# Shaping an antibody to a HutD family protein

A proline projects from a loop of the target, a HutD family protein from Chloroflexota, and meets both chains of the starting antibody Fv. Every structure and binding effect described here comes from calculation rather than experiment.

Target sequence: MQLEAFTAGGIASGAVEATWSPRDDLESEQPFDLDGTTWYPLAGGAAERRGRVHLEPDELLVLCSDEQELPIHSAWHPVELDLGPYRITGELPTLPGFDPGRALSRPGGPFILIRDVRLELLARPDAGRVERPHALVNRYAVERVAADIDLGHFFPGALFLSASGRPLS

Starting antibody: VH: QVQLVQSGAEVKKPGSSVKVSCKASGGTFDNYAISWVRQAPGQGLEWMGGIVPSYDYTNYAQKFQGRVTITADESTSTAYMELSSLRSEDTAVYYCARLLIDIDAPVMEVWGQGTTVTVSS VL: QSVLTQPPSVSEAPRQRVTISCSGSSSKFGGSIVNWYQQLPGKAPKLLIYYYDERASGVSDRFSGSKSGTSASLAISGLQSEDEADYYCAASPPYEFLIVFGGGTQLTVL

In silico complex, binder last:
Amino acid sequence: MQLEAFTAGGIASGAVEATWSPRDDLESEQPFDLDGTTWYPLAGGAAERRGRVHLEPDELLVLCSDEQELPIHSAWHPVELDLGPYRITGELPTLPGFDPGRALSRPGGPFILIRDVRLELLARPDAGRVERPHALVNRYAVERVAADIDLGHFFPGALFLSASGRPLS
Amino acid sequence: QVQLVQSGAEVKKPGSSVKVSCKASGGTFDNYAISWVRQAPGQGLEWMGGIVPSYDYTNYAQKFQGRVTITADESTSTAYMELSSLRSEDTAVYYCARLLIDIDAPVMEVWGQGTTVTVSS
Amino acid sequence: QSVLTQPPSVSEAPRQRVTISCSGSSSKFGGSIVNWYQQLPGKAPKLLIYYYDERASGVSDRFSGSKSGTSASLAISGLQSEDEADYYCAASPPYEFLIVFGGGTQLTVL
Repeated sequence: MQLEAFTAGGIASGAVEATWSPRDDLESEQPFDLDGTTWYPLAGGAAERRGRVHLEPDELLVLCSDEQELPIHSAWHPVELDLGPYRITGELPTLPGFDPGRALSRPGGPFILIRDVRLELLARPDAGRVERPHALVNRYAVERVAADIDLGHFFPGALFLSASGRPLS
Repeated sequence: QVQLVQSGAEVKKPGSSVKVSCKASGGTFDNYAISWVRQAPGQGLEWMGGIVPSYDYTNYAQKFQGRVTITADESTSTAYMELSSLRSEDTAVYYCARLLIDIDAPVMEVWGQGTTVTVSS
Repeated sequence: QSVLTQPPSVSEAPRQRVTISCSGSSSKFGGSIVNWYQQLPGKAPKLLIYYYDERASGVSDRFSGSKSGTSASLAISGLQSEDEADYYCAASPPYEFLIVFGGGTQLTVL
């Protein structure tokens, strides 16, 4: 499986072991290695070949893979998320009819699926634009959320804005 | 608390249709979703489909696609499942179930008593 | 073509512990939400465990659930004769209104 790991300092692109699973390994907060890794520093400069790179789950802001099955029978909600140096626009899935603002349940693990992802650098929006069919986003690293529904339980500590521009308390 | 009361047993001929009702009563009732599950004699449980009335959303198991129609009337808190082109293999107990509303997964918290449908020639 | 596999039957002596397994394909099951239902003879199914390991209201702490990779388990400790029932696992992909049942497991307390 090929992965792109977006961190505060740069993007690590490489491969993981065939037994590695986003659901199981990221939820357990276990570190993992990327092999054949190319590093793309955010500060600029040439891409760097790094071979094997060790990643801690708390360093990961966004994770993109070439192997992700998207849910078919879901409701999809437009979101805009700011986390570290990145802004993400895309859609977040829920069970149809589910109201996160009334929910007592917890999301599964630290990462949330987003589809139709546009990713930009906050400081330089045109310089780092990336489009991906999907991404996993570290919900604990999100600082600001704009959405049409109350996502309070999804992004602890984030500043919330409705799509109408009204703050969500 | 909330109870689901289903319509009575039915005996049907092959090729006909059956429509089973499932009425919610008791307790506080907000947004809800209803699943339909059947069980042939001596067999396991089989999910047929479900409905989320507030979202006008319906999904059906592939096996029943094209033969099952699930509807709801929110004003009466009643869901319906209609199965057409009945065969003897459709002889089963049909259950409705209401989902937990505070979980982002289809968890069937409350079940109806079941409706026996017998298809005989 | 059951997507979820359960043993057809299990048996164990009173006051002992039994585990009922539920397994599926690694790519689909690994991300699925797993629930467990009890069906007493002649009765409607009843929710026991949801979201892998959460007990439904009124369910004894003798019942517990777990999930690891491609497998989920229901455990029943301190077995009693009233635990004789059929047990079904059910799996749903995350965020989807789609349910697949396992074939069911008949528990006998000997």

Residues are numbered sequentially along each chain, without a standard antibody scheme. The proline is target Pro96, and the site extends to target His73 on one side and Ser105 on the other. Each step makes one replacement in the parent sequence, the best design so far.

## Step 1: Heavy Val52Ile

Heavy Val52, in CDR-H2, rests against target Pro96. With isoleucine here, the antibody is predicted to bind more weakly. No reliable pose emerges, so the new contacts are unknown. The extra carbon may crowd a spot that valine already fills.

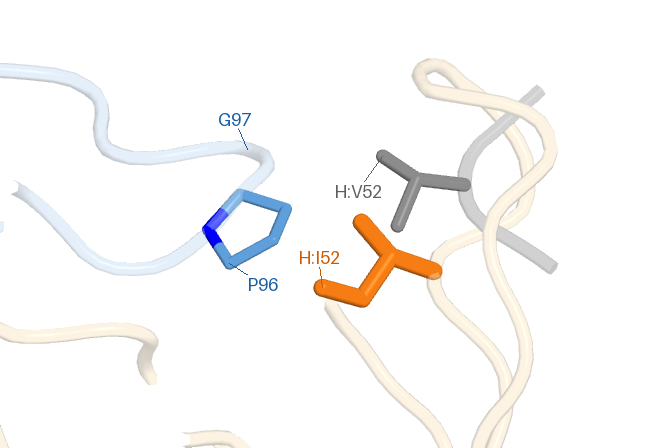
Heavy Val52Ile near target Pro96 and Gly97, with the old side chain gray, the new one orange and target residues blue. The close-ups each come from a single predicted structure, whose polar contacts are dashed; some don't hold up in repeat predictions, and the text doesn't count them.

## Step 2: Heavy Val52Leu

Heavy Val52Leu offers target Pro96 a side chain that branches farther from the backbone. This variant scores below the parent sequence. Its placement is again uncertain. Since both larger isomers lose ground, size seems a likelier cause than branching, and valine stays.

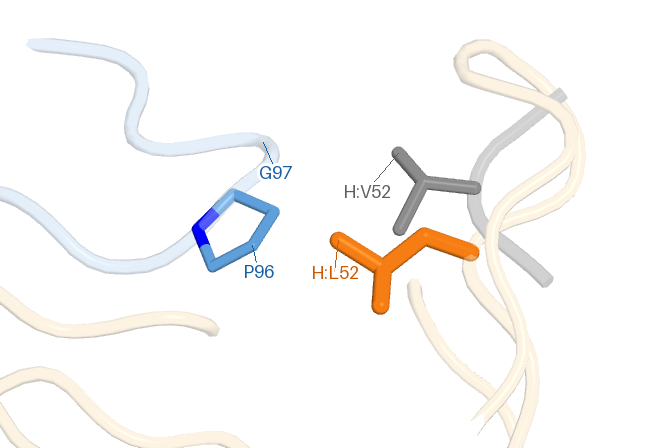
Heavy Val52Leu beside target Pro96 and Gly97.

## Step 3: Heavy Asn59Ile

Heavy Asn59, also in CDR-H2, lies against target His73 and hydrogen-bonds to it. Isoleucine leaves predicted binding about the same. It keeps the packing without the hydrogen bond, while light Lys28 gains a salt bridge to target Glu69. Either the bond contributes little or the new pairing offsets its loss. The parent sequence is retained.

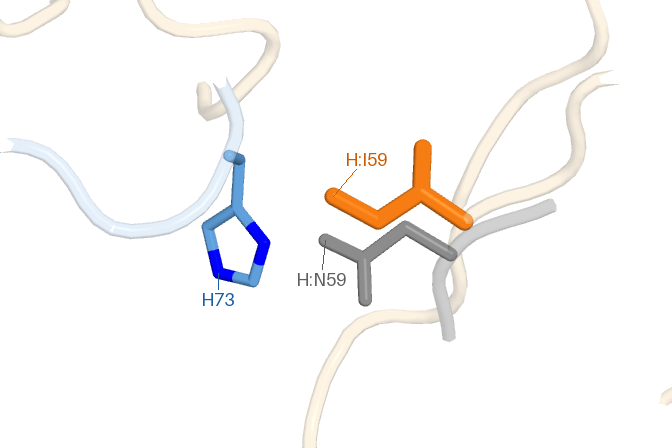
Heavy Asn59Ile next to target His73.

## Step 4: Heavy Tyr57Thr

Heavy Tyr57 is another CDR-H2 residue in contact with target Pro96. When threonine takes its place, the modelled interaction gets much weaker. The complex has no dependable pose. Aromatic rings pack well against proline, and threonine is probably too short to supply that surface.

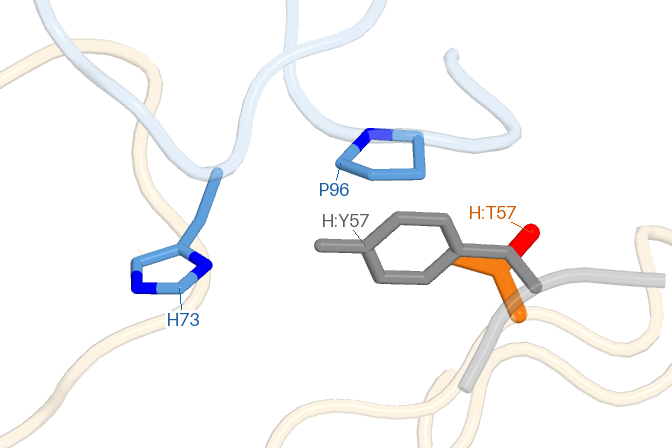
Heavy Tyr57Thr with target His73 and Pro96.

## Step 5: Light Tyr95Lys

Light Tyr95, in CDR-L3, contacts target Pro93 and Thr94 and makes a backbone hydrogen bond to Ser74. Lysine is predicted to diminish binding sharply. The variant cannot be placed with confidence, but a flexible, charged chain is plausibly a poor substitute for a broad ring on this surface.

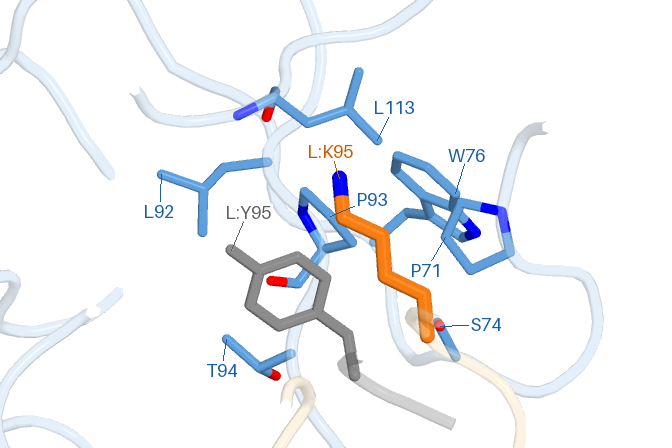
Light Tyr95Lys, laid onto the earlier design's pose, near target Ser74, Pro93 and Thr94.

## Step 6: Heavy Asp104Glu

Heavy Asp104, in CDR-H3, only grazes target Leu95. Lengthened to glutamate, it gives an antibody that is predicted to bind more tightly.

Heavy Glu104 lies against target Pro107 and hydrogen-bonds to the backbone of Gly108. Light Tyr51 gains hydrogen bonds to the backbone of target Arg106 and Gly108, and light Lys28 pairs with target Glu69. The charge is unchanged, so the benefit probably comes from reach: an added methylene lets the carboxylate meet the loop. This variant becomes the parent sequence.

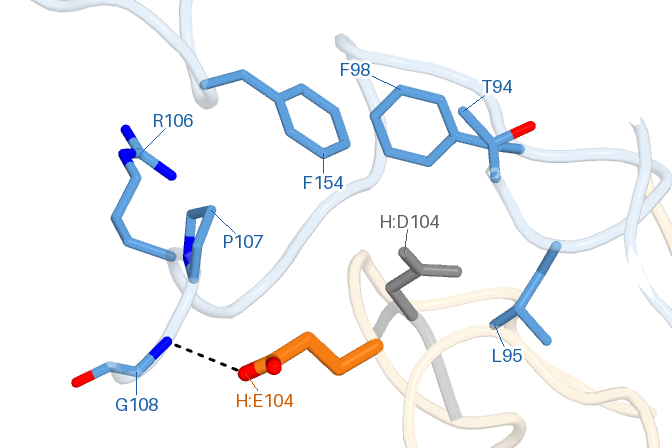
Heavy Asp104Glu among target Leu95, Arg106, Pro107 and Gly108.

## Step 7: Heavy Asp102Ile

In the new parent sequence, heavy Asp102 of CDR-H3 nestles against target Leu104 and Ser105, hydrogen-bonding to their backbone and to the serine side chain. The isoleucine variant is far inferior by the score. It merely brushes target Leu95, Phe98 and Ser105, and heavy Asn59 loses its bond to target His73. A hydrocarbon side chain cannot accept hydrogen bonds, which likely explains why it fails to hold this loop.

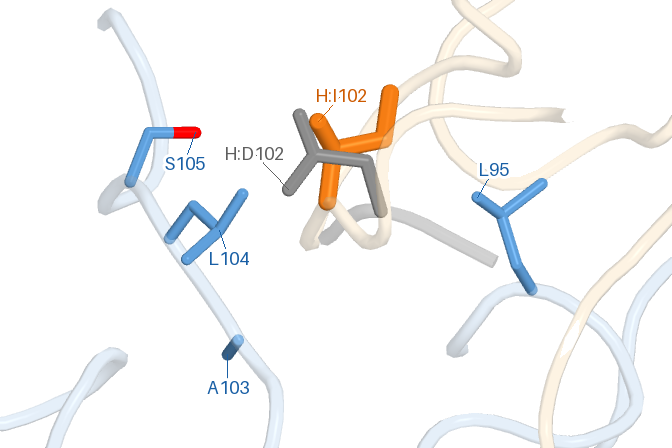
Heavy Asp102Ile near target Leu95, Leu104 and Ser105.

## Step 8: Light Phe97Trp

Light Phe97, in CDR-L3, touches target Pro96 and forms a main-chain hydrogen bond with His73. Tryptophan is predicted to diminish binding. It contacts target Leu95 instead, without either original interaction, and light Ser27 loses a backbone bond to target Arg23. The larger ring appears to shift the backbone away from its partner.

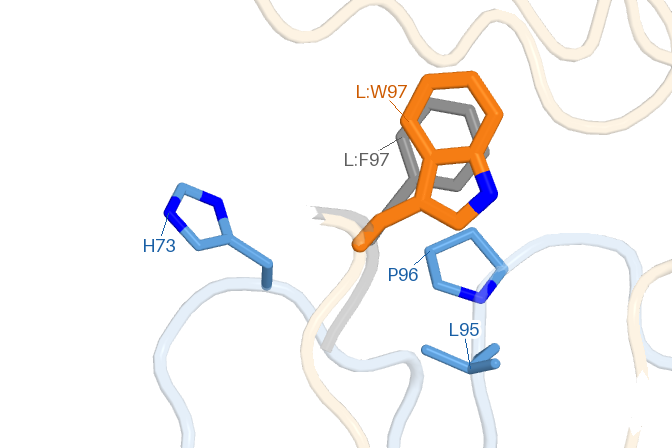
Light Phe97Trp with target His73, Leu95 and Pro96.

## Step 9: Heavy Pro106Trp

Heavy Pro106, in CDR-H3, sits against target Leu95. With tryptophan, the design scores far below the parent sequence.

The leucine contact survives, and others appear: heavy Asn31 with target Arg102, heavy Tyr57 with target His73, and heavy Ile101 with target Pro96. However, heavy Asn59 leaves target His73, and heavy Ile103 leaves target Ser105. Exchanging a compact, rigid residue for a bulky one may reshape CDR-H3 at a cost the new contacts cannot repay.

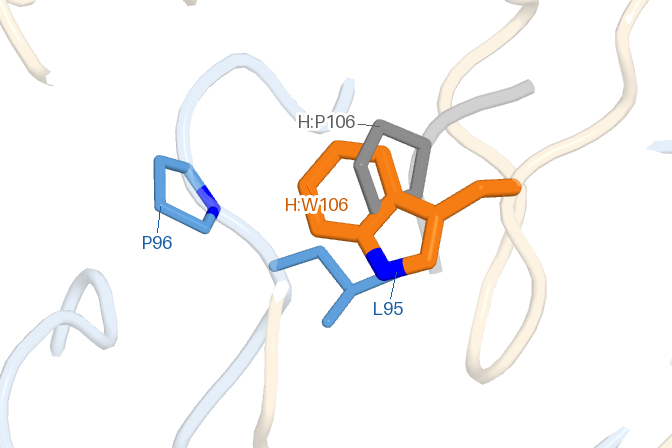
Heavy Pro106Trp beside target Leu95 and Pro96.

## Step 10: Light Tyr95Glu

Light Tyr95 now touches target Ile112 and Phe154 as well as Pro93 and Thr94, and keeps its backbone bond to Ser74. On replacement with glutamate, the modelled interaction gets much weaker. As with lysine, no trustworthy pose is found. Both charges fare badly, suggesting that this largely nonpolar patch favors an uncharged ring.

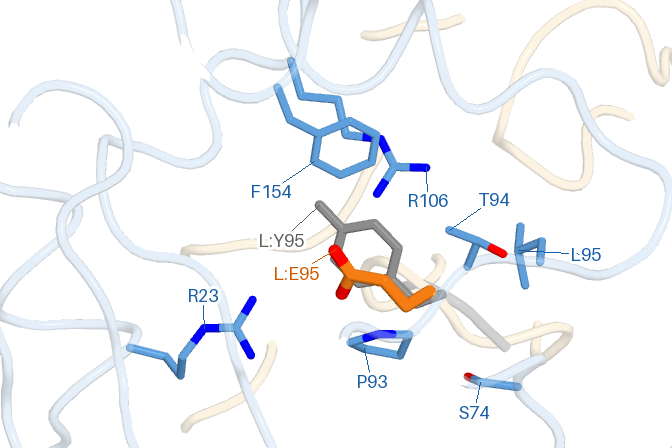
Light Tyr95Glu near target Ser74, Pro93, Thr94 and Phe154.

## Step 11: Light Gly31Tyr

Light Gly31, in CDR-L1, makes only glancing contact with target Arg23, which lies in a helix. Tyrosine is predicted to boost binding.

The new residue packs against target Arg23 and hydrogen-bonds to Asp24, although the salt bridge from light Lys28 to target Glu69 disappears. Tyrosine seems well matched to this vacant spot, with a ring to lie along arginine and a hydroxyl suited to a carboxylate. The replacement joins heavy Asp104Glu in the parent sequence.

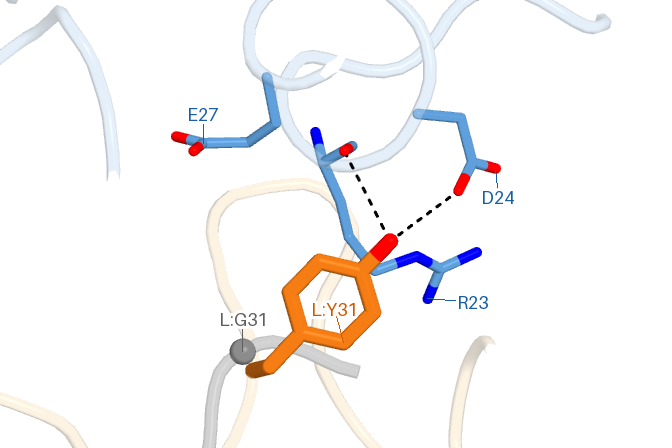
Light Gly31Tyr by target Arg23, Asp24 and Glu27.

## Step 12: Heavy Ile103Arg

Heavy Ile103, in CDR-H3, is surrounded by target Phe98, Ser105, Arg106, Pro107, His153 and Phe154. The arginine variant is predicted to bind far more weakly.

Arginine keeps contact with the phenylalanines and gains a main-chain bond to target Leu95, but gives up the rest. Heavy Asp102 and light Tyr51 stop packing against target Ser105, and the tyrosine loses its bond to target Gly108. A long, charged chain probably fits this pocket badly and unsettles the adjoining loop.

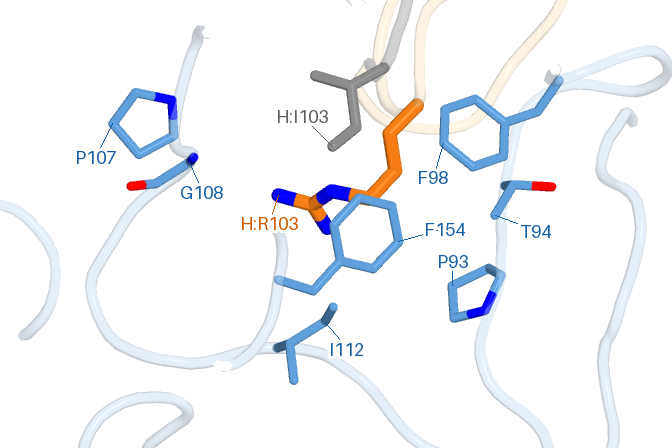
Heavy Ile103Arg among target Phe98, Pro107, Ile112 and Phe154.

## Step 13: Heavy Tyr57Trp

Heavy Tyr57Trp enlarges the ring that lies against target Pro96. The result is inferior by the score. Tryptophan keeps the proline contact and reaches target His73, but light Phe97 loses its contact with target Pro96, and heavy Asp102 stops packing against target Ser105. Together with the threonine result, this suggests that a ring helps here but an oversized one displaces its neighbors.

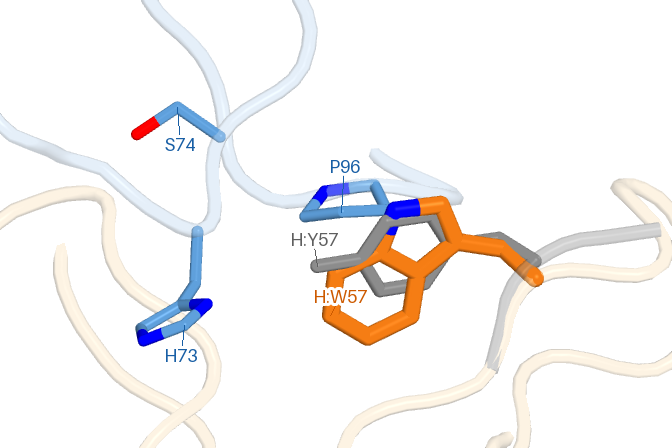
Heavy Tyr57Trp with target His73, Ser74 and Pro96.

## Step 14: Light Ser26Tyr

Light Ser26, in CDR-L1, hydrogen-bonds to target Arg23. With tyrosine substituted, the modelled interaction gets weaker. The new side chain finds no consistent partner on the target. Its hydroxyl presumably sits too far from the backbone to reproduce the serine's bond, so proximity to arginine does not by itself make a good site for tyrosine.

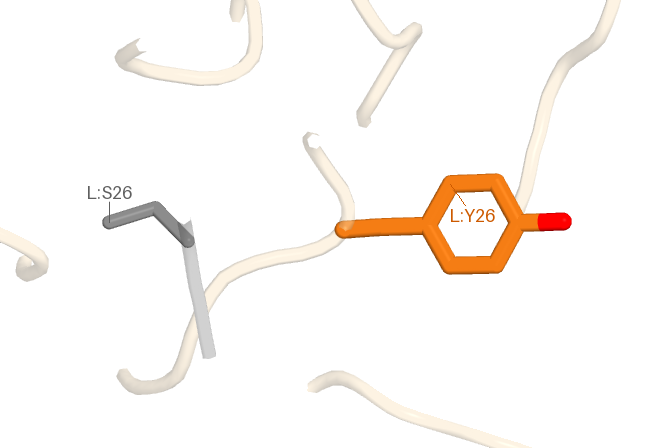
Light Ser26Tyr, with the old binder laid onto the new pose and no target residue close enough to draw.

## Step 15: Light Tyr51Phe

Light Tyr51, in CDR-L2, rests on target Ser105 and hydrogen-bonds to the backbone of Gly108. Phenylalanine, which lacks only the hydroxyl, is predicted to diminish binding greatly.

The ring contacts target Ser105, Arg106 and Gly108, but the hydrogen bond is gone. In CDR-L3, light Glu96 loses a bond to the backbone of target His73, light Leu98 leaves that histidine, and light Phe97 leaves target Pro96. The hydroxyl may therefore help orient the whole antibody.

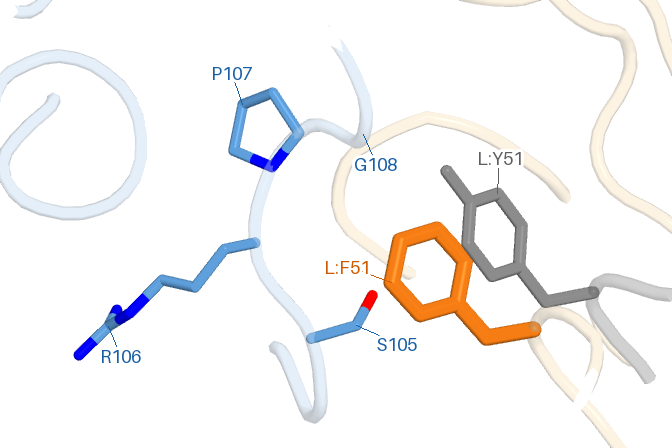
Light Tyr51Phe against target Ser105, Arg106, Pro107 and Gly108.

## What the target favors

The best design is heavy Asp104Glu/light Gly31Tyr. It scores far above the starting antibody, and its interface is modelled with confidence.

Final antibody: VH: QVQLVQSGAEVKKPGSSVKVSCKASGGTFDNYAISWVRQAPGQGLEWMGGIVPSYDYTNYAQKFQGRVTITADESTSTAYMELSSLRSEDTAVYYCARLLIDIEAPVMEVWGQGTTVTVSS VL: QSVLTQPPSVSEAPRQRVTISCSGSSSKFGYSIVNWYQQLPGKAPKLLIYYYDERASGVSDRFSGSKSGTSASLAISGLQSEDEADYYCAASPPYEFLIVFGGGTQLTVL

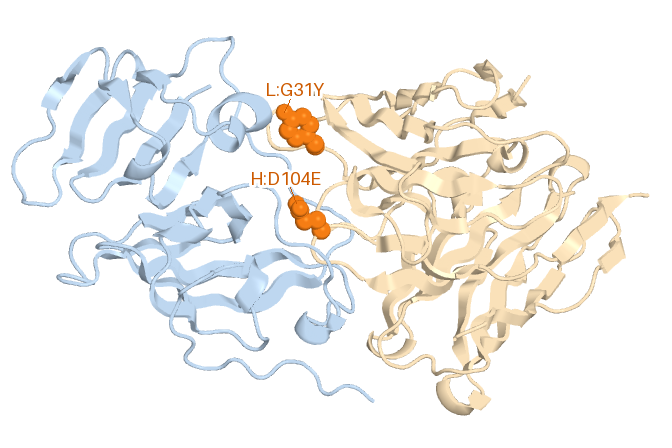
The final complex, with the target pale blue, the binder pale orange and the side chains that differ from the start as orange spheres.

Along the target loop from Leu104 to Gly108, the predictions favor polar groups that reach the backbone: aspartate at heavy 102, glutamate at heavy 104 and tyrosine, with its hydroxyl, at light 51. The nonpolar surface around target Phe154 suits isoleucine at heavy 103 and tyrosine at light 95.

Around target Leu95 and Pro96, the preference is for a close fit, supplied by heavy Val52, Tyr57 and Pro106 and light Phe97. Heavy 59, beside target His73, tolerates either asparagine or isoleucine. At the target helix bearing Arg23 and Asp24, the predictions favor tyrosine at light 31 and a small hydrogen-bonding serine at light 26.

The changes to avoid are charge on the nonpolar patches, extra bulk or a lost ring near target Pro96, and removal of groups that bond to the target's backbone. The predicted gains come from extending residues that hardly reach the target while leaving established contacts in place.